The surface that this binder covers on its target, an ATP-dependent OLD family endonuclease from *Helicobacter pylori* (the sequence may be one domain of it), combines greasy, aromatic patches with a dense set of positive charges. The binder is a nanobody, a single antibody domain that reaches its target mainly through three loops, CDR1, CDR2 and CDR3. No binding was measured: the structures and the effects described here alike are computed by a structure prediction model.

Target sequence: MGQHVFHNPQKHRIIFVEGITDYCYLSAFKLYFNKHNPQFKDNPIPFTFLPISGLKKDSKHMKETIQKLCELDNHPIVLTDDDRKCDSDQNATSERFKKANKYLGNPITILQLSDCDKHFKQIEDCFSANDRNKYAKNKRMELAMAFKTRLLYGGKDAVEKQTKRNFLKLFKWIAWATNLIKN

Starting binder sequence: QVQLVESGGGLVQAGGSLRLSCAASGRTLIILIMGWFRQAPGKEREIVGAIDDFDGDTYYADSVRGRVTISRDYAQNTVYLQMNSLKPEDTAVYYCAARVLFGSYSYYLRSAYDYWGQGTQVTVSS

A model of the two together, with the target as the first chain:
Amino acid sequence: MGQHVFHNPQKHRIIFVEGITDYCYLSAFKLYFNKHNPQFKDNPIPFTFLPISGLKKDSKHMKETIQKLCELDNHPIVLTDDDRKCDSDQNATSERFKKANKYLGNPITILQLSDCDKHFKQIEDCFSANDRNKYAKNKRMELAMAFKTRLLYGGKDAVEKQTKRNFLKLFKWIAWATNLIKN
Amino acid sequence: QVQLVESGGGLVQAGGSLRLSCAASGRTLIILIMGWFRQAPGKEREIVGAIDDFDGDTYYADSVRGRVTISRDYAQNTVYLQMNSLKPEDTAVYYCAARVLFGSYSYYLRSAYDYWGQGTQVTVSS
């Protein structure tokens, strides 16, 4: 064999996420779907979430964060919320982050939740109303940090069908949007 | 990046039944909708029906409503088209198709589907 093979059993595309709560919910659902959805048994979800900081700062800090991400990954992918108060809101954190990226020549790919579904402005919007009240009430950090255990030990009915559908839609959209389709 | 393979076609007498299979492989996570289309000689390719990849909601063309059923086996990534009460006008090449693109596409349009199988011939004799 004349090929060099790099062994990386954890070689998944990295999806950087804005904060710890996003990481908690998304990483828990990745494990849940891989465990309970038969179509992933031999073909698990091929990306990994990693939290980042610095996205809620001024433009200088946003540019520094982008540059740091590019040291870690050849073409970083960041999943962001949509914190615009209206469609024309250019002062929203999400819009300022896009501007910082454009200023630097678009070195990263920004995936905004609202592009998947207009109702998904933040990760907590992916829960049904009942599940949001149970697992994400008032954006409490302790609920997000406890979520993985509650989901994985709560069985297939730990969350409502609507919640499962919304998060699965989000994972399908991430897979489609992130060049995984092209490769 | 998604491969679709149809099987189960053949010759059947009018009034008979046939079940077509479509096995999906590759990056099946990105599939949103699976559709069945058919094309009779000299005619345009037309929708037979579709099934979404979330809850299994189905749609059927009026010309086949009540005579066909689409179902999905998620563990084997296979979609079935059960056809009953077959008529000679059901003679066609049947195609499996997958929609992976997000957007406002009509599920009945050929252009809404991104990956296609090679087709399987169904011939219904009198």

Numbering is sequential along each chain. On the target, the site is mostly helical, with Lys161, Arg165, Leu168, Lys169, Lys172, Trp173, Ala175 and Trp176 at its core and Phe40 and Ile45 toward one side. In the starting model, the binder's CDR1 places Leu29 against target Phe40, Lys172 and Ala175, and Ile30 against Ala175 and Trp176. CDR2 supplies three acids, Asp52, Asp53 and Asp55, which form salt bridges with target lysines and Arg165, and Phe54, which lies among the same basic residues. CDR3 adds Leu101 and Phe102, which meet the tryptophans. This design is the first baseline; a variant replaces it only if it is predicted to do better.

The first substitution is in CDR3, Phe102→Tyr. Against the target, this variant is predicted to perform worse than the baseline, which stays. Phe102 sits against target Lys169, Lys172, Trp173 and Trp176. For the Tyr version the model gives no reliable placement, so there are no new contacts to compare. One possible reason is that the added hydroxyl is poorly accommodated in a contact that is largely aromatic.

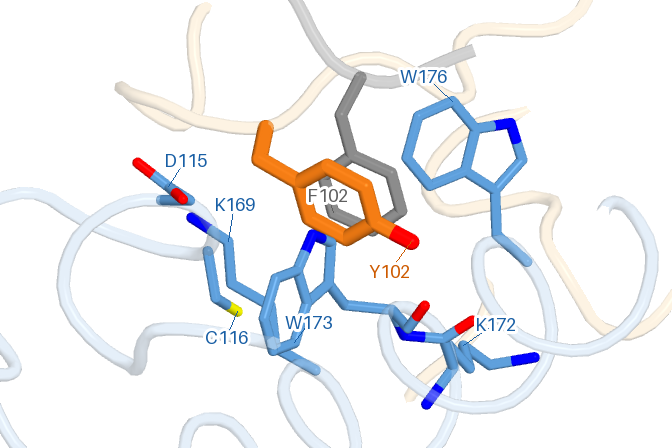
Phe102→Tyr near target Lys169, Lys172, Trp173 and Trp176, with the old side chain gray, the new one orange and the target's residues blue. Throughout, dashed lines are the polar contacts of just the one model drawn; some don't hold up in repeat predictions, and the text doesn't count them.

The next variant changes the neighboring CDR3 residue, Leu101→Met. Predicted binding is preserved, about level with the baseline, which is kept. Leu101 rests on target Trp176, and Met101 makes only slight contact there. Since both side chains are hydrophobic and similar in size, the exchange is probably a mild one, and the contact itself may contribute little.

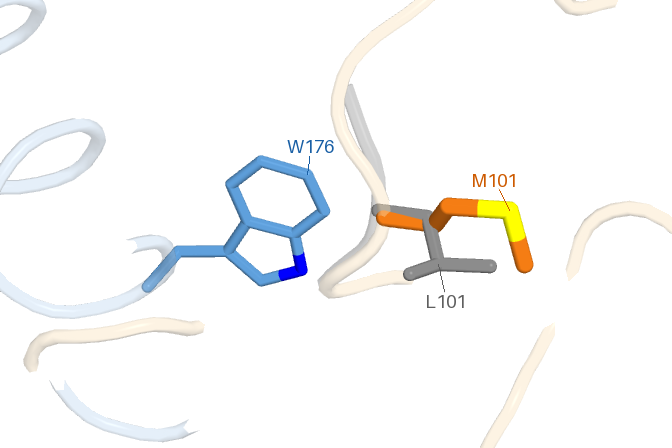
Leu101→Met beside target Trp176.

Ile31→Val + Phe102→Gln pairs a CDR1 change with one in CDR3. With both in place, the binder appears to underperform the baseline by a wide margin in the prediction, and the baseline stands. Ile31 gives a backbone hydrogen bond to target Lys172, while Phe102 covers the lysines and tryptophans described above. The model settles on no trustworthy pose for the pair. Losing the aromatic ring at 102 is a plausible cause, but the two effects cannot be separated here.

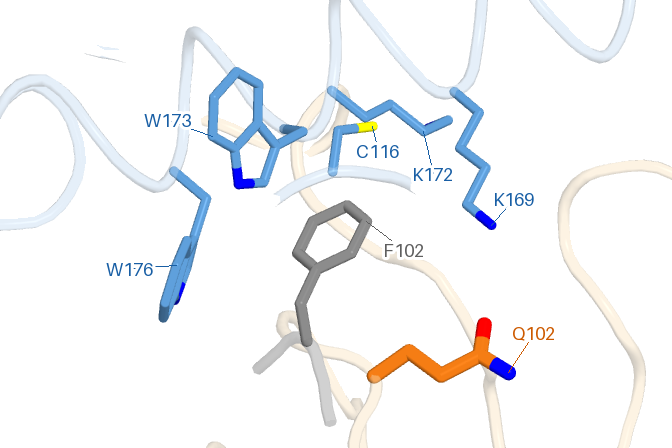
Phe102→Gln near target Lys169, Lys172, Trp173 and Trp176, with the variant laid onto the earlier design's pose.

In CDR2, the variant is Phe54→Tyr. The substitution is predicted to compromise affinity for the target, and the baseline is unchanged. Phe54 packs against target Arg165, Leu168, Lys169 and Lys172; the position of Tyr54 is not predicted with confidence. The ring is retained, so the likeliest difference is the extra polar hydroxyl, though without a dependable model this remains a guess.

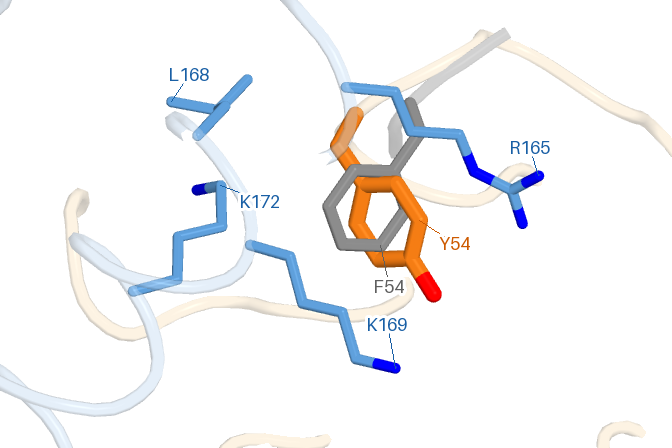
Phe54→Tyr near target Arg165, Leu168, Lys169 and Lys172.

Asp52→Phe + Asp55→Asn removes two of the three CDR2 acids. Against the target, the double variant is predicted to perform worse than the baseline, which is retained. Asp52 forms a salt bridge with target Arg165, and Asp55 bridges both Lys161 and Arg165. No reliable interface is predicted for the variant. Giving up two negative charges opposite basic residues probably hurts, but the pair does not show which loss matters more.

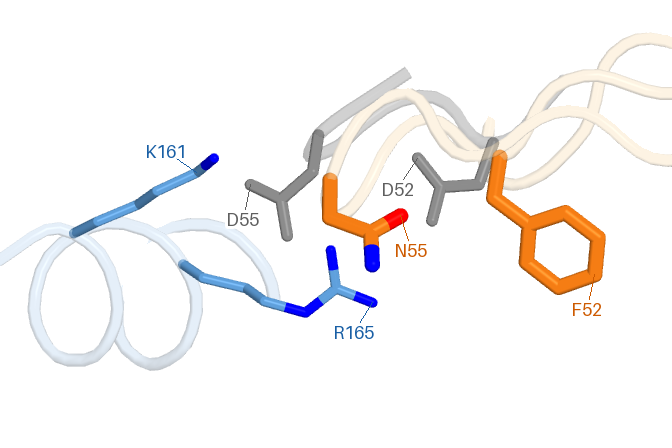
Asp52→Phe and Asp55→Asn near target Lys161 and Arg165, with the variant laid onto the earlier design's pose.

Leu29→Gln + Asp52→Glu changes CDR1 and CDR2 together. Predicted binding is severely impaired, and the baseline holds. Leu29 packs on target Phe40, Lys172 and Ala175 and also makes a backbone hydrogen bond to Lys172; Asp52 holds Arg165. The variant's pose is too uncertain to read. Glu keeps the negative charge, so the polar Gln in a greasy contact is the more natural suspect, but the longer acid may contribute too.

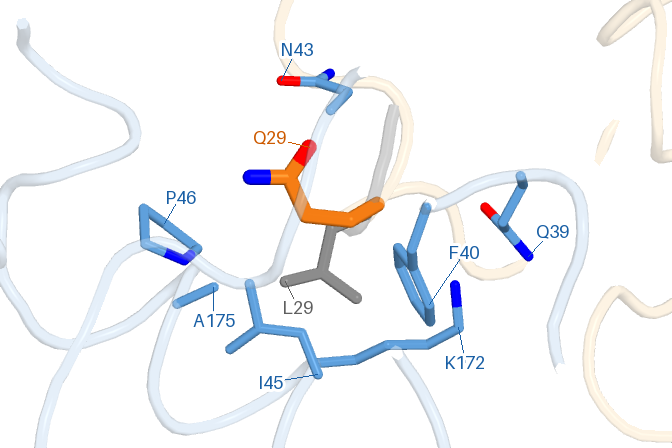
Leu29→Gln near target Phe40, Ile45, Lys172 and Ala175, with the variant laid onto the earlier design's pose.

Asp55→Thr is a single change in CDR2. With it in place, the binder is predicted to underperform the baseline by a large margin, so the baseline stays. Asp55 contacts target Lys161 and Arg165 and forms salt bridges with both. Thr is uncharged and cannot replace them, which likely accounts for at least part of the drop, although the model offers no confident view of the new interface.

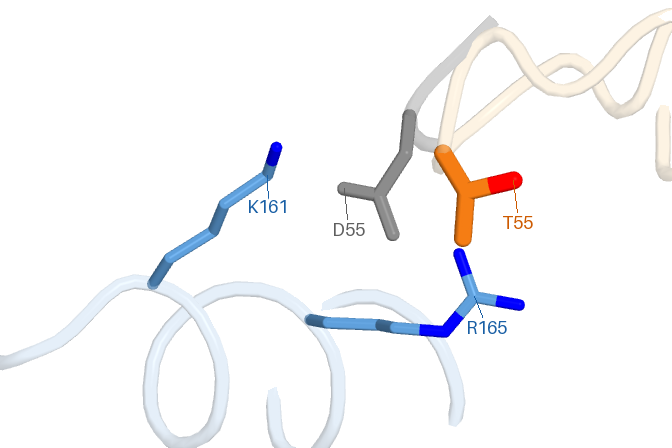
Asp55→Thr near target Lys161 and Arg165, with the variant laid onto the earlier design's pose.

At the start of CDR1, the substitution is Arg27→Tyr. It is predicted to boost affinity for the target strongly, and the variant becomes the new baseline. Arg27 only grazes target Ala175, whereas Tyr27 packs against Pro46, Ala175 and Asn179. An uncharged aromatic ring probably suits this patch better than a positive side chain does.

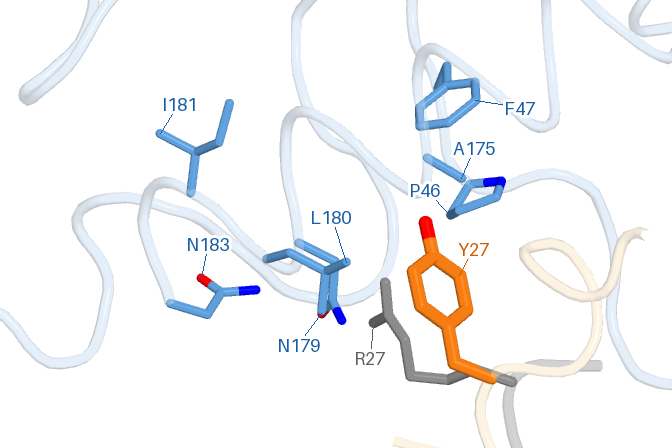
Arg27→Tyr near target Pro46, Ala175 and Asn179.

Ile30→Leu + Leu101→Asn, made on the Tyr27 design, touches CDR1 and CDR3. Against the target, the pair is predicted to perform better than the baseline, and both substitutions are carried forward. Leu30 keeps the contacts of Ile30 with target Ala175 and Trp176 and adds Asn179. Asn101 has only a faint contact with Trp176, and binder Val100 loses its own contact there. Elsewhere, Tyr27 reaches target Gln10 and Leu29 reaches Ile45. The gains around CDR1 may outweigh the losses in CDR3, but neither substitution can be credited alone.

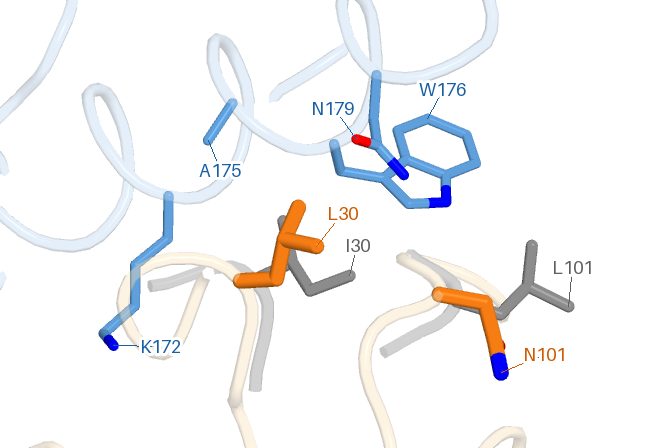
Ile30→Leu and Leu101→Asn near target Ala175, Trp176 and Asn179.

Tyr105→Val lies further along CDR3. Predicted binding is improved, and Val105 joins the baseline. Neither the old side chain nor the new one has a steady contact with the target, so the interface does not explain the gain. An indirect effect on the loop is possible, but nothing in the contacts demonstrates it.

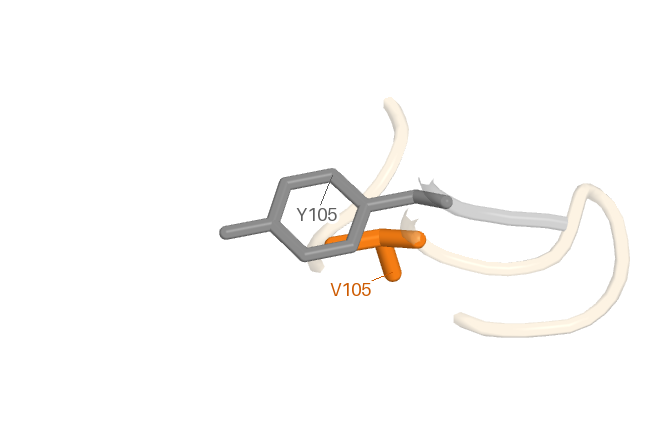
Tyr105→Val in CDR3, where no target residue is close enough to be drawn.

Asp55→Asn now appears by itself. With this substitution, the binder appears to underperform the baseline in the prediction, and the baseline remains. In the current design, Asp55 packs on target Lys161 and forms a salt bridge with Arg165. Asn55 barely meets Arg165, and Asp52 loses its salt bridge to that same arginine. Binder Gly26 gains a backbone hydrogen bond to target Gln10, evidently without making up the difference. Asn is close to Asp in size, so the missing charge is the likely reason.

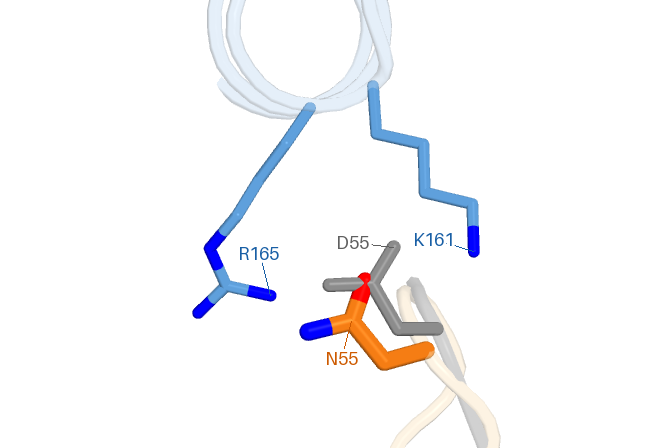
Asp55→Asn near target Lys161 and Arg165.

Tyr27→Asn + Leu29→Val alters two CDR1 positions. The double substitution is predicted to compromise affinity badly, leaving the baseline as it is. Tyr27 covers target Pro46, Ala175 and Asn179, while Leu29 packs on Phe40, Ile45, Phe47, Lys172 and Ala175. The variant yields no dependable pose. Both replacements are smaller, and Asn also lacks the ring, so lost packing is a reasonable inference; the share of each is unknown.

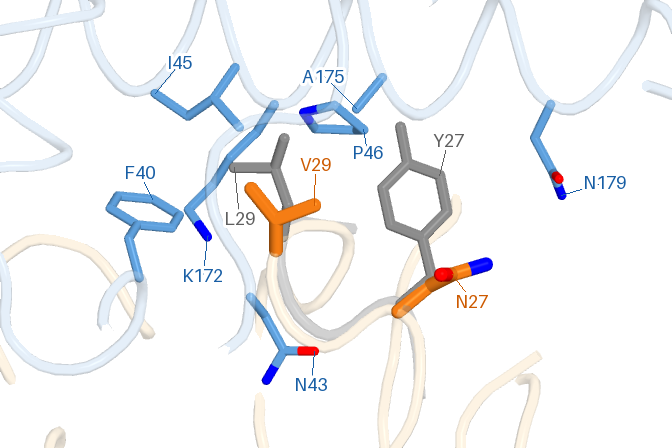
Tyr27→Asn and Leu29→Val near target Phe40, Ile45, Pro46, Lys172, Ala175 and Asn179.

Tyr27→Arg puts the starting residue back into the current design. Against the target, this variant is predicted to perform far worse than the baseline, which stays. Arg27 shifts to target Ile181 and gives up Pro46, Ala175 and Asn179. Other binder contacts go as well: Leu29 with Phe47, Leu30 with Asn179, and Asp53 with Lys172. Again, a charged side chain appears less suited to this patch than the aromatic ring.

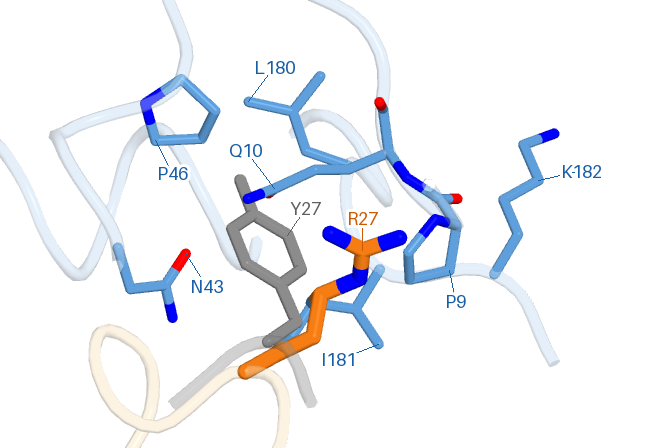
Tyr27→Arg near target Pro46, Ile181 and Lys182.

Ile31→Phe enlarges a CDR1 side chain. Predicted binding is strongly impaired, and the baseline is kept. The backbone hydrogen bond from position 31 to target Lys172 survives, and binder Asp55 even gains a salt bridge with Lys161, while Gly26 loses its backbone hydrogen bond to Asn43. These changes do not account for so large a drop. The bulk of Phe may be tolerated poorly, but that is only a suggestion.

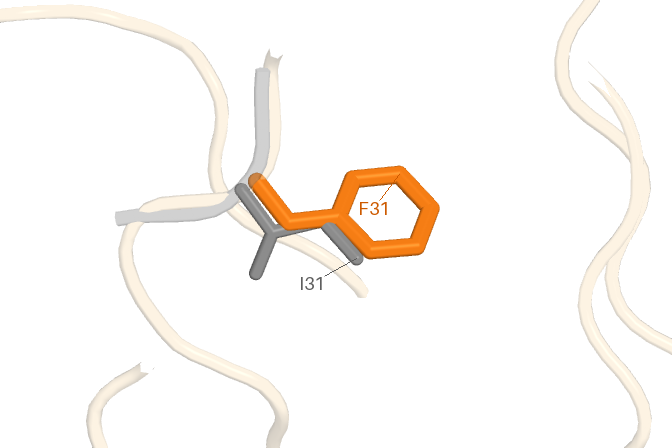
Ile31→Phe in CDR1, where no target residue is close enough to be drawn.

Leu29→Tyr tests an aromatic ring at the center of CDR1. With it, the binder is predicted to fall far short of the baseline, which is retained. Leu29 sits among target Phe40, Ile45, Phe47, Lys172 and Ala175. Tyr29 instead meets Lys172, Trp173 and Trp176, and the binder as a whole adopts a different pose. The larger, more polar side chain probably does not fit the original site.

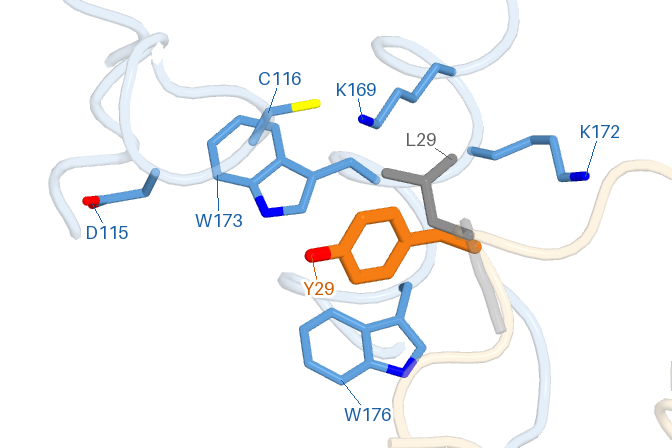
Leu29→Tyr near target Lys172, Trp173 and Trp176, with the old binder laid onto the new pose.

Phe102→Tyr returns, this time on the improved design. The substitution is predicted to compromise affinity heavily, and the baseline stands. Here the pose can be read: Tyr102 keeps its packing on target Trp173 and Trp176 and makes a hydrogen bond to the backbone of Trp173, but it loses Lys169 and Lys172. The new hydrogen bond evidently does not compensate, which suggests that the plain hydrophobic ring suits this spot better.

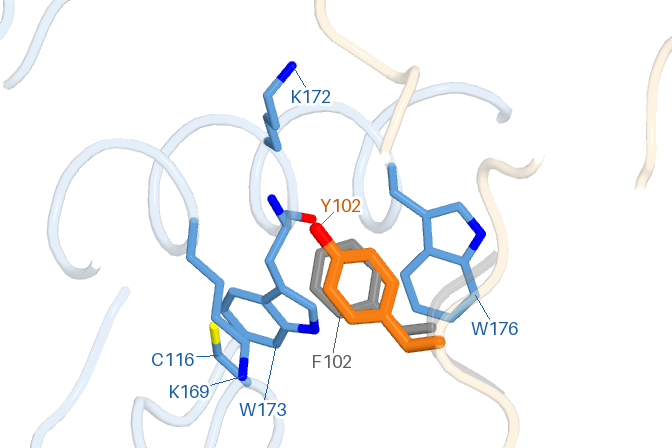
Phe102→Tyr near target Lys169, Lys172, Trp173 and Trp176, on the improved design.

Asp53→Asn neutralizes another CDR2 acid. Against the target, the variant is predicted to perform far worse than the baseline, which remains. Asp53 packs on target Lys172 and forms a salt bridge with it; Asn53 makes only marginal contact with Leu168 and Lys172. With size nearly unchanged, the lost charge is the probable cause.

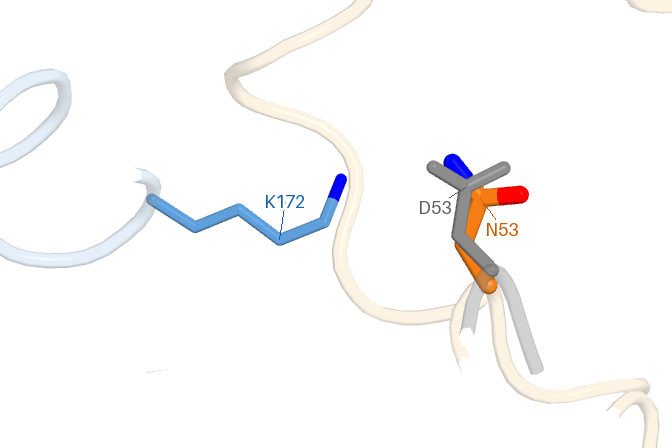
Asp53→Asn near target Lys172.

Asp52→Asn does the same at the first of the CDR2 acids. Predicted binding is impaired, and the baseline is not replaced. Asp52's salt bridge with target Arg165 disappears, and Asn52 has no steady contact of its own. Binder Gly26 also loses its backbone hydrogen bond to Asn43, and Asp53 its packing on Lys172. The missing negative charge likely matters here too.

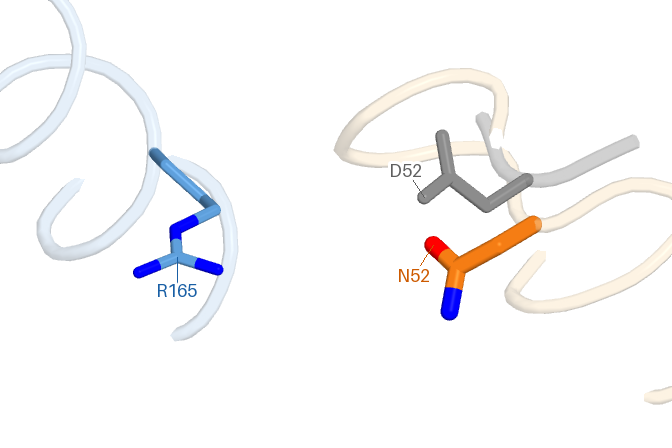
Asp52→Asn near target Arg165.

The best design overall therefore carries Arg27→Tyr, Ile30→Leu, Leu101→Asn and Tyr105→Val, and is predicted to bind far better than the starting one.

Final binder sequence: QVQLVESGGGLVQAGGSLRLSCAASGYTLLILIMGWFRQAPGKEREIVGAIDDFDGDTYYADSVRGRVTISRDYAQNTVYLQMNSLKPEDTAVYYCAARVNFGSVSYYLRSAYDYWGQGTQVTVSS

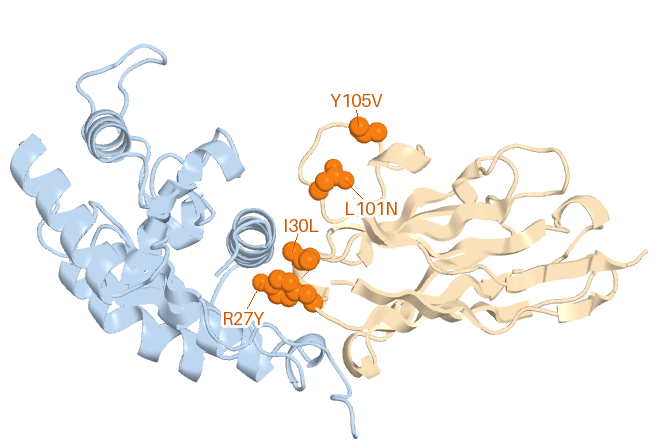
The whole final complex, with the target pale blue, the binder pale orange and the side chains that differ from the start shown as orange spheres.

For this target, the predictions favor a binder that joins a hydrophobic CDR1 to an acidic CDR2. Position 27 favors Tyr, which packs on target Pro46, Ala175 and Asn179; Arg is clearly disfavored there, and Asn fared badly in a pair. Position 29 favors Leu among Phe40, Ile45, Phe47, Lys172 and Ala175. Tyr alone is much worse, and Gln and Val each failed alongside another change. Position 30 accepts Leu, though its benefit was seen only together with Asn101. Position 31 is best left as Ile, since Phe is strongly disfavored for reasons the contacts leave open.

In CDR2, Asp52, Asp53 and Asp55 answer Arg165, Lys172 and Lys161, and neutralizing any one of them is predicted to cost affinity. Whether Glu could serve at 52 is unsettled, because it was tried only with a change at 29. Between these acids, Phe54 is favored over Tyr. In CDR3, Phe102 is the side chain to protect: Tyr lowers the prediction in both designs where it appears, even when it gains a hydrogen bond. Position 101 looks more forgiving, and Val105 helps without touching the target. What to avoid, then, is positive charge at 27, lost negative charge in CDR2, and a hydroxyl added to the Phe rings at 54 and 102.